# Fitting a nanobody to a cyanobacterial 2Fe-2S protein

A lysine projects from a strand of the target, a 2Fe-2S iron-sulfur cluster-binding protein from Cyanophyceae, and three aspartates of the starting nanobody gather around it. All structures and binding outcomes here are computed predictions, and none is a laboratory measurement.

Target sequence: MSVNIKFVLPSGETFLLSGEEGESLLQLKQSYPSELNDLECACEGSLACSTCHVIVDKIHYPMTGEISDEENDMLDLAPKVTATSRLGCQVKLTKQLEGAIFTIPSNNRNTSLSSR

Starting nanobody: QVQLQESGGGLVQAGGSLRLSCAASGTTVSSNRVGWYRQAPGKEREFVAAIDWDGDIFYADSVKGRFTISRDNAKNTVYLQMNSLKPEDTAVYYCAVLLLDSGGIVTDLYWGQGTQVTVSS

The two are predicted to dock like this:
């Protein structure tokens, strides 16, 4: 079953992308490499980096599944982490995530974003 | 401060129609995501429909073809037209605003108080 989700890029540009239930956001990036170029995913899901960091909208964040201790440890090292941050490689699509907003953070974001 | 006021709920027979309104103050509906959610007794709150700042519209599978979300920017109001209502649509319907900053990050979430929709068979 397909799930439609919205990505907001560091530029402010948005993409509405379609993935299948059970796919991770890493697998979605692999299907849309041009659109999701800013979602680096350098360690390819090994939890050895934080470059697949996404900020999830507050409604859908509780629907993204449990966060393992390994993911939490890696997120603690991530720049600009928020209360609704996840590592995208650990987030699998479900129908509950239909319409969810995932924001890709960047270093050139306004510091007021990180302080709110 | 952001406030949301739902209206238009009520009692209706199956097959009937209702139009819900969500009037916003303290923010603009055209700059944010505004959505409708519902919660039936004993169930989790579930997504119904949303309209985004860029005009994208989303529907839950259970309401596609029967419900239509729309926005009136001049009245700062979002509507949910509900047609072909079924007893399964009985719930409290909530309006929600997901506020975005200039960088596209969702900074805040606000809920209305809800309006009851009851569909009798």
């Amino acid at each position: 079953m397909s799930v439609n989700i919205k990505f907001v890029l560091p530029s402010g540009e948005t993409f509405l992308l379609s993935g299948e239930e059970g796919e991770s956001l890493l697998q979605l990036k692999q299907s849309y490499p041009s659109e999701l170029n800013d979602l680096e995913c350098a360690c390819e899901g090994s939890l050895a980096c934080s470059t697949c960091h996404v900020i999830v909208d507050k409604i859908h964040y509780p629907m993204t599944g449990e966060i393992s201790d390994e993911e939490n440890d890696m997120l603690d090292l991530a720049p600009k982490v928020t209360a609704t941050s996840r590592l995208g490689c650990q987030v699998k699509l479900t129908k509950q995530l239909e319409g969810a907003i995932f924001t890709i953070p960047s270093n050139n974001r306004n510091t007021s974003l990180s302080s709110r | 401060q952001v406030q949301l006021q739902e209206s238009g709920g009520g009692l209706v027979q199956a097959g009937g129609s209702l139009r819900l309104s969500c009037a916003a103050s303290g923010t603009t509906v055209s700059s944010n995501r505004v959505g409708w959610y519902r919660q039936a007794p004993g169930k989790e709150r579930e997504f119904v429909a949303a309209i985004d700042w860029d005009g994208d519209i989303f529907y839950a599978d259970s309401v596609k073809g029967r419900f239509t979300i729309s926005r009136d920017n001049a009245k700062n109001t979002v509507y949910l037209q509900m047609n072909s209502l079924k007893p399964e649509d009985t719930a409290v319907y909530y309006c929600a605003v997901l506020l975005l900053d200039s960088g596209g990050i969702v900074t805040d979430l606000y809920w209305g108080q809800g309006t009851q929709v009851t569909v009798s068979s």

That lysine is target K6, and the aspartates are D52, D54 and D56 in CDR2, the second of the binder's three binding loops. Nearby, the target's strands present V8, T14, L16, I101 and T103, while its loops carry D57 to H60 and E98 to A100. Numbering is sequential along each chain and follows no antibody scheme. Every replacement is in the binder, and each mutant is made from and compared with the current lead, the best design so far.

## 1. What does W53R do?

It underperforms the starting design in silico. In CDR2, W53 lies against target K6, V8, T14 and I101, whereas arginine finds no lasting partner. Hydrogen bonds from binder D54 to target T14 and from binder G104 to target T103 also disappear, despite some new packing elsewhere. A broad ring probably suits this largely nonpolar patch better than a positive charge beside a lysine.

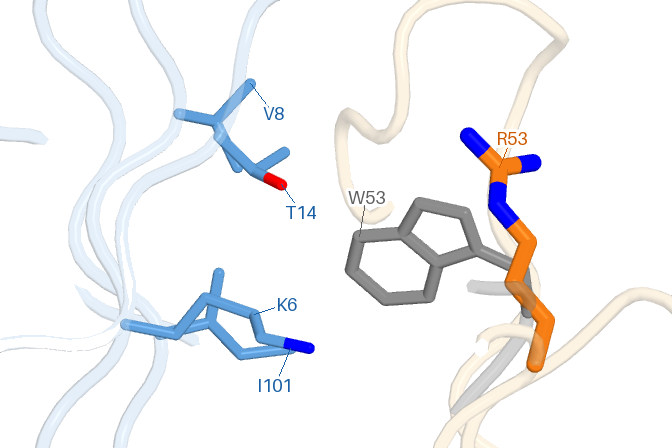
W53R beside target K6, V8, T14 and I101, with the old side chain gray, the new one orange and target residues blue. Throughout, dashed lines are the polar contacts of just the one model drawn; the text goes by what most predictions agree on, which may be fewer bonds.

## 2. How does L98K fare?

This mutant is predicted to bind much more weakly. L98 in CDR3 rests on target D57 and I59, and with lysine there the complex cannot be placed reliably. A salt bridge to target D57 might seem available, but the long, charged side chain may fit this spot poorly.

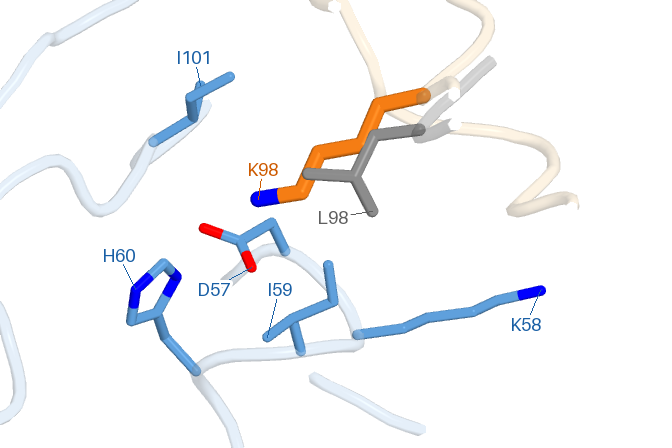
L98K near target D57 to H60 and I101.

## 3. What follows from L98W+V106R?

Predicted binding weakens. Within CDR3, W98 keeps leucine's contact with target I59 but loses target D57. R106 only grazes that aspartate, where valine packed against both it and target I101. The larger side chains may be hard to accommodate, though their effects cannot be separated.

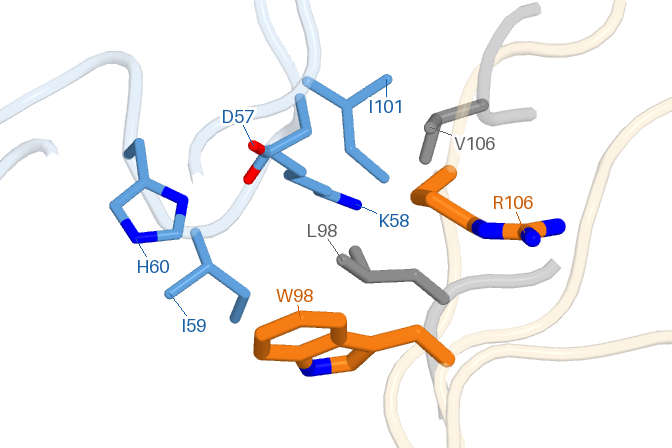
L98W+V106R near target D57 to H60 and I101.

## 4. What happens with D52E+I105L?

The pair underperforms by a wide margin in silico. In CDR2, E52 still touches target K6 but loses the salt bridge. In CDR3, L105 keeps isoleucine's contacts with target I55 and T103, while neighbouring G104 loses its backbone hydrogen bond. Even conservative replacements can apparently upset polar geometry, though either could be responsible.

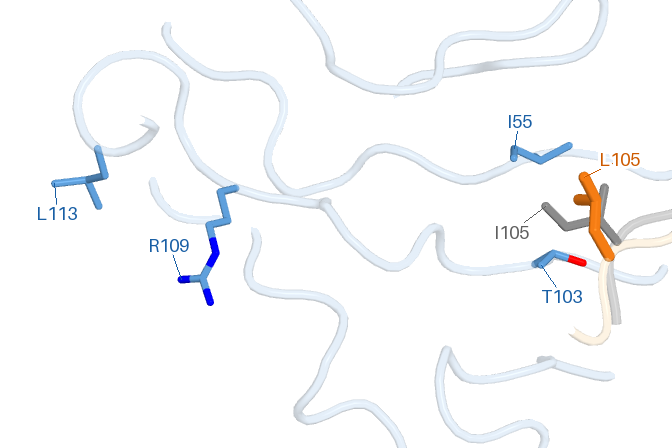
I105L among target I55, T103, R109 and L113.

## 5. How does D52S compare?

It is predicted to bind far more weakly. Serine removes the charge that D52 paired with target K6, and no dependable binding arrangement emerges. Together with the previous mutant, this suggests that position 52 needs both the charge and the short reach of aspartate.

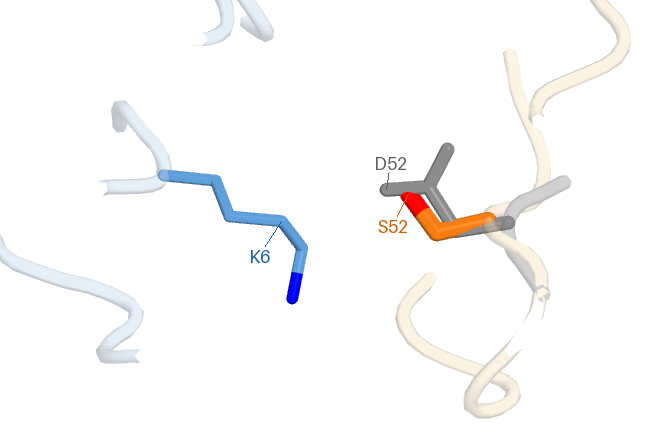
D52S beside target K6.

## 6. What comes of D54L+D56L?

Computed binding falls sharply. Both CDR2 aspartates formed salt bridges with target K6, and D54 also hydrogen-bonded to target T14. Leucine can do neither, which plausibly explains why the nanobody's placement becomes uncertain.

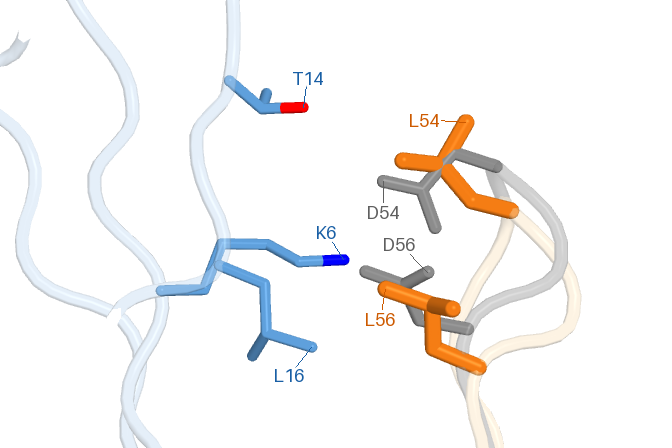
D54L+D56L near target K6, T14 and L16.

## 7. What does V106P do?

It outperforms the starting design in silico and becomes the current lead. This CDR3 position stays against target D57 and trades target I101 for I55. Binder L98 loses contact with target I59, and binder I105 with target T103, so the contacts alone do not explain the gain. Proline restricts the backbone and may hold the loop in a suitable shape.

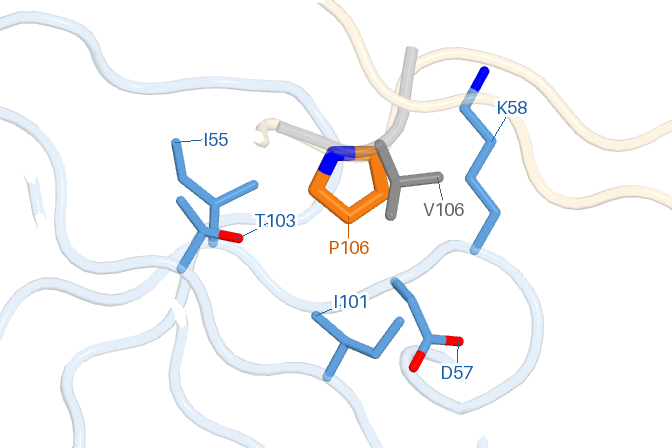
V106P among target I55, D57, K58, I101 and T103.

## 8. How does L98D+T107S fare?

Predicted binding is about the same, and the pair is not kept. In CDR3, D98 puts a negative charge near target D57, where leucine had packed. S107 preserves the hydrogen bond to target K58, which uses the backbone. Framework W111 gains contact with target I59, perhaps offsetting the repulsion.

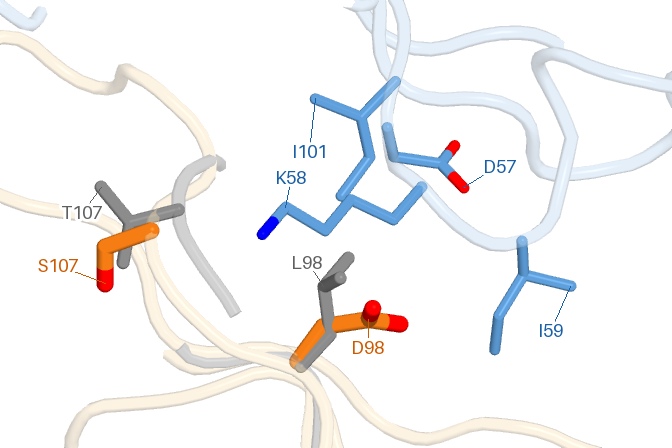
L98D+T107S near target D57, K58, I59 and I101.

## 9. What is the effect of D54S+F58P?

This CDR2 mutant roughly matches the current lead in silico and is set aside. S54 gives up the salt bridge and the bond to target T14, but hydrogen-bonds to target K6. P58 retains target L16 and loses G99, while framework F47 picks up target E98 and G99. A small polar residue thus seems tolerable at 54, at least in this pairing.

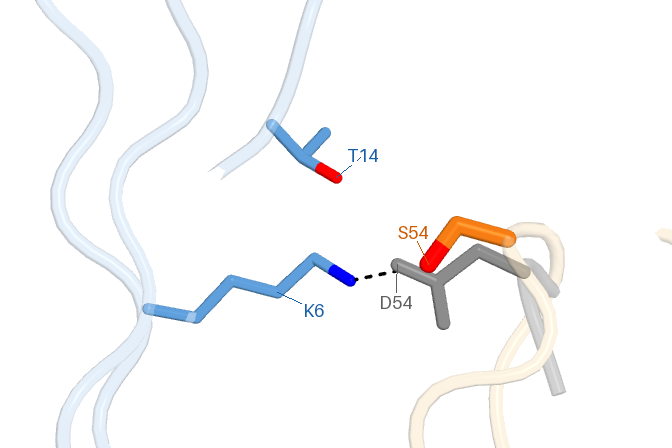
D54S beside target K6 and T14.

## 10. What happens with D52E+D54K?

Much weaker binding is predicted. Both aspartates had paired with target K6, and the mutant has no well-defined position on the target. Lengthening one acid while reversing the other's charge probably dismantles the negative cradle around the lysine.

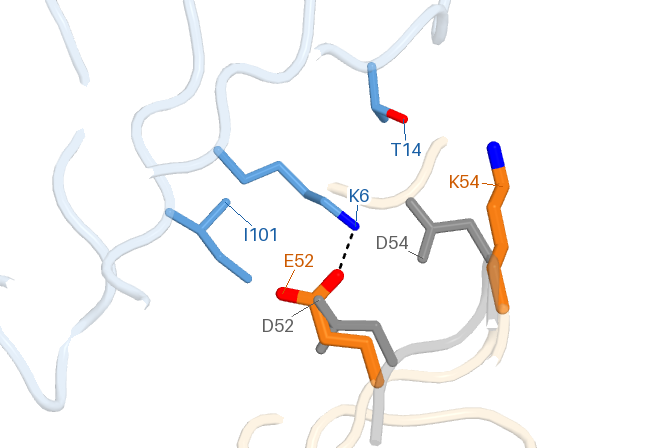
D52E+D54K near target K6, T14 and I101.

## 11. How does D56E+T107K compare?

It underperforms heavily in silico. In CDR2, E56 lies against target L16, abandoning aspartate's salt bridge to target K6. In CDR3, K107 keeps the backbone hydrogen bond to target K58. The lost bridge is a likely cause, but adding a positive charge near target K58 could also contribute.

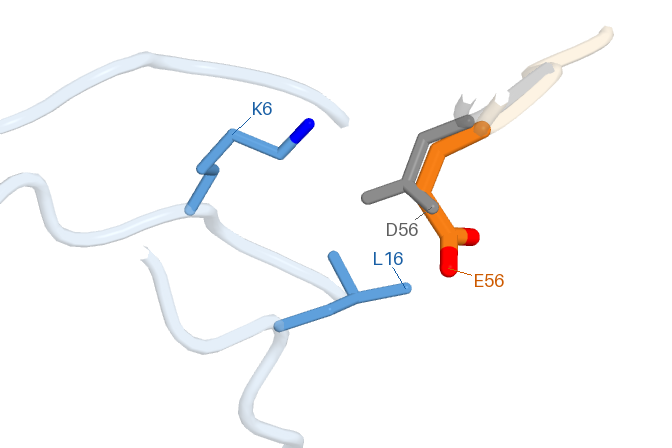
D56E beside target K6 and L16.

## 12. What does D54Y do?

The mutant is predicted to bind far more weakly. Where aspartate engaged target K6 and T14, tyrosine leaves the complex without a trustworthy arrangement. Since serine was tolerated alongside F58P, bulk may matter here beyond the loss of charge.

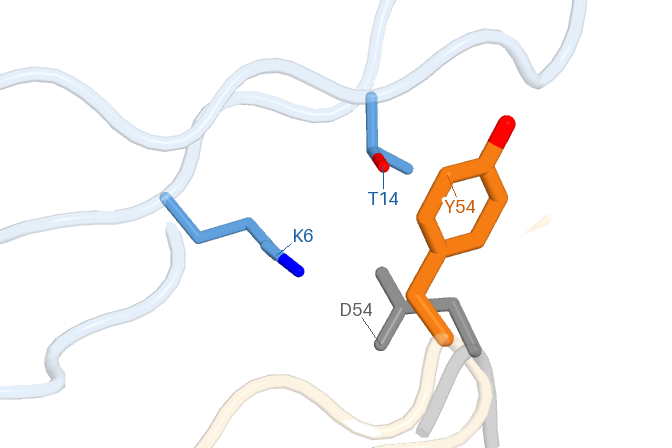
D54Y beside target K6 and T14.

## 13. What comes of D54Y+G103A?

In silico it falls far behind the current lead. G103 in CDR3 only brushed target V8 and T103, and with alanine there the nanobody's placement is still unresolved. D54Y, which removes the links to target K6 and T14, already causes a large drop alone, so little can be learned about G103A.

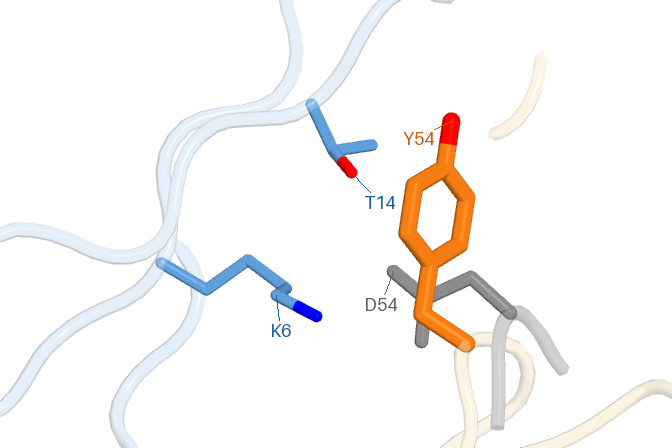
D54Y in this double mutant, with target K6 and T14.

## 14. How does I105V fare?

Predicted binding is essentially unchanged, and the current lead stays. Valine is one carbon smaller than isoleucine, yet this CDR3 position still rests on target I55. The extra carbon appears to contribute little here.

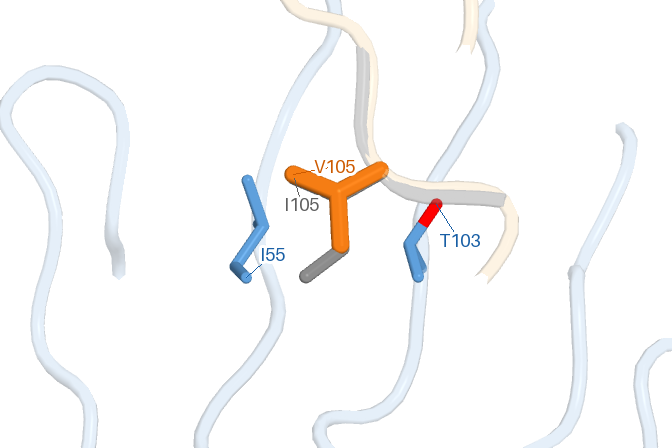
I105V near target I55 and T103.

## 15. What follows from R33L+L98F?

Modelled binding becomes much weaker. R33 in CDR1 hydrogen-bonded to the backbone of target G99 and lay against target I101, while L98 in CDR3 touched target D57. The mutant cannot be docked with confidence. Leucine's side chain cannot donate that bond, and phenylalanine may crowd position 98, but neither explanation is isolated.

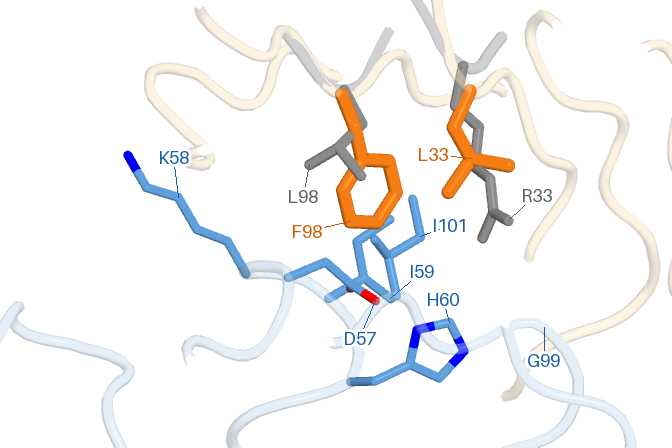
R33L+L98F near target D57 to H60, G99 and I101.

## 16. What is the effect of D108N?

It ties with the current lead in silico and is not carried forward. Acid and amide alike make only glancing contact with target K58, so this CDR3 charge seems to do little in this design. A salt bridge between framework D61 and target K95 disappears without evident cost.

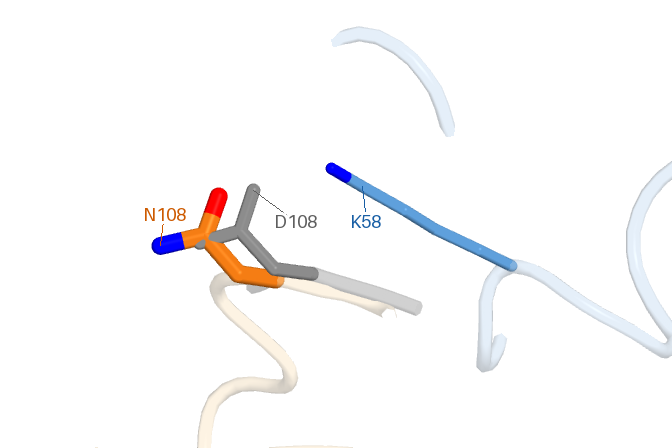
D108N beside target K58.

## 17. What happens with R33Y+G104Y?

The pair is predicted to bind more tightly and joins V106P in the current lead. In CDR1, Y33 preserves arginine's hydrogen bond to the target G99 backbone and its contact with target I101, and adds packing against that glycine. In CDR3, Y104 loses the backbone bond to target T103 and merely skims it and target V8.

Elsewhere, binder F47, F58 and L98 gain contacts with target E98, N4 and I59, respectively, while binder D56 packs less against target K6. A ring that also donates a hydrogen bond plausibly suits position 33, but the credit belongs to the pair.

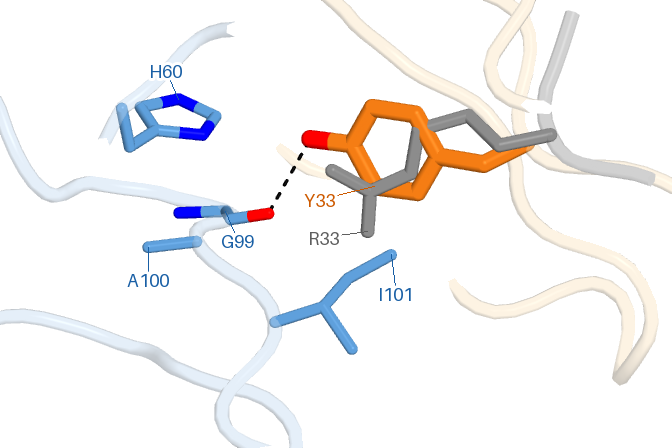
R33Y among target H60, G99, A100 and I101.

## 18. How does Y59F compare?

Computed binding holds level, so the current lead keeps tyrosine. With or without its hydroxyl, this CDR2 ring scarcely reaches target E98, which suggests that it is peripheral to the interface.

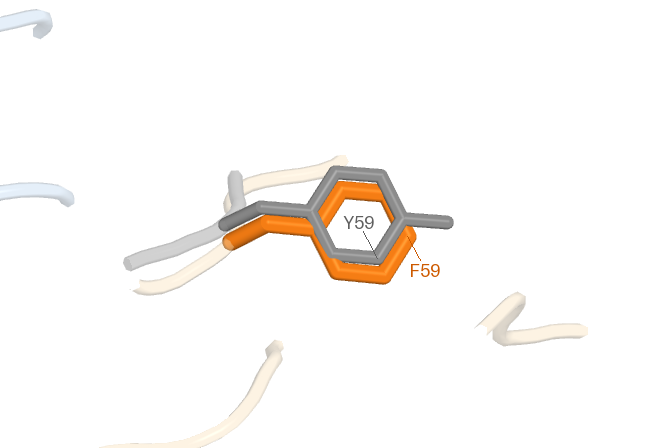
Y59F, with no target residue close enough to be drawn.

## 19. What comes of I105V+L109D?

It outperforms the current lead in silico, and both CDR3 replacements are kept. Position 105 shifts from target I55 to T103. D109 stays against target I59 but gives up leucine's contact with target K58, which now forms a salt bridge with binder D108. Binder Y33 and F58 gain target H60 and K6, respectively, while binder W53 loses target V8 and T107 loses its backbone bond to target K58.

A more acidic loop may suit that lysine. I105V alone was neutral in an earlier lead, which points toward L109D without proving it.

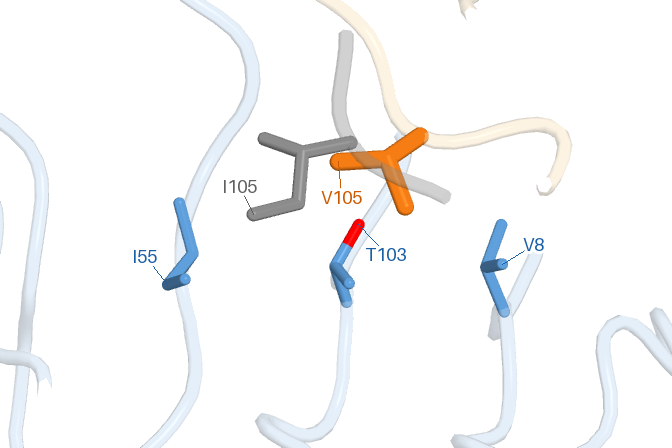
I105V near target V8, I55 and T103.

## What this target wants from a binder

The best design overall carries R33Y+G104Y+I105V+V106P+L109D. It is predicted to bind much more tightly than the starting nanobody, with a confidently modelled interface.

Final nanobody: QVQLQESGGGLVQAGGSLRLSCAASGTTVSSNYVGWYRQAPGKEREFVAAIDWDGDIFYADSVKGRFTISRDNAKNTVYLQMNSLKPEDTAVYYCAVLLLDSGYVPTDDYWGQGTQVTVSS

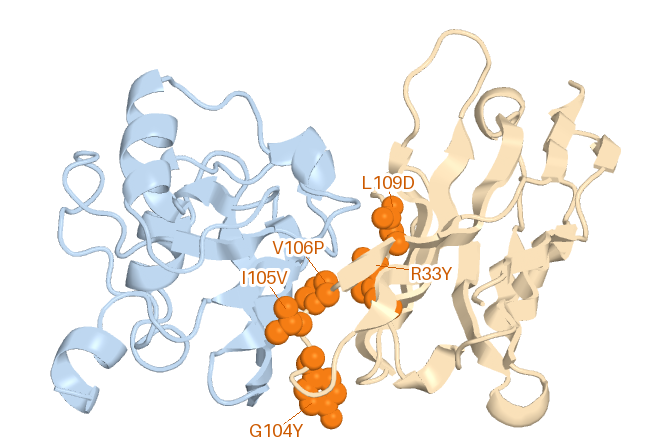
The whole final complex, with the target pale blue, the binder pale orange and the side chains that differ from the start as orange spheres.

Above all, the predictions favor short acidic side chains around target K6. Binder D52, D54 and D56 all form salt bridges to it, with aromatic W53 and F58 covering the neighbouring strand surface. Of those acids, only D54 was replaced without loss, by serine and together with F58P.

At binder position 33, they favor a side chain that can hydrogen-bond to the target G99 backbone while lying against target I101, as tyrosine does. In CDR3, they favor proline at 106 against target D57, and accept isoleucine or valine at 105. The best design also keeps L98 against target D57 and I59, and sets acidic D108 and D109 beside target K58 and I59.

The predictions argue against serine at binder position 52, arginine at 53, bulk at 54 and lysine at 98. On the less direct evidence of paired replacements, they also discourage glutamate at 52 or 56, a positive charge at 54, leucine at 33 or 56, large rings at 98 and arginine at 106.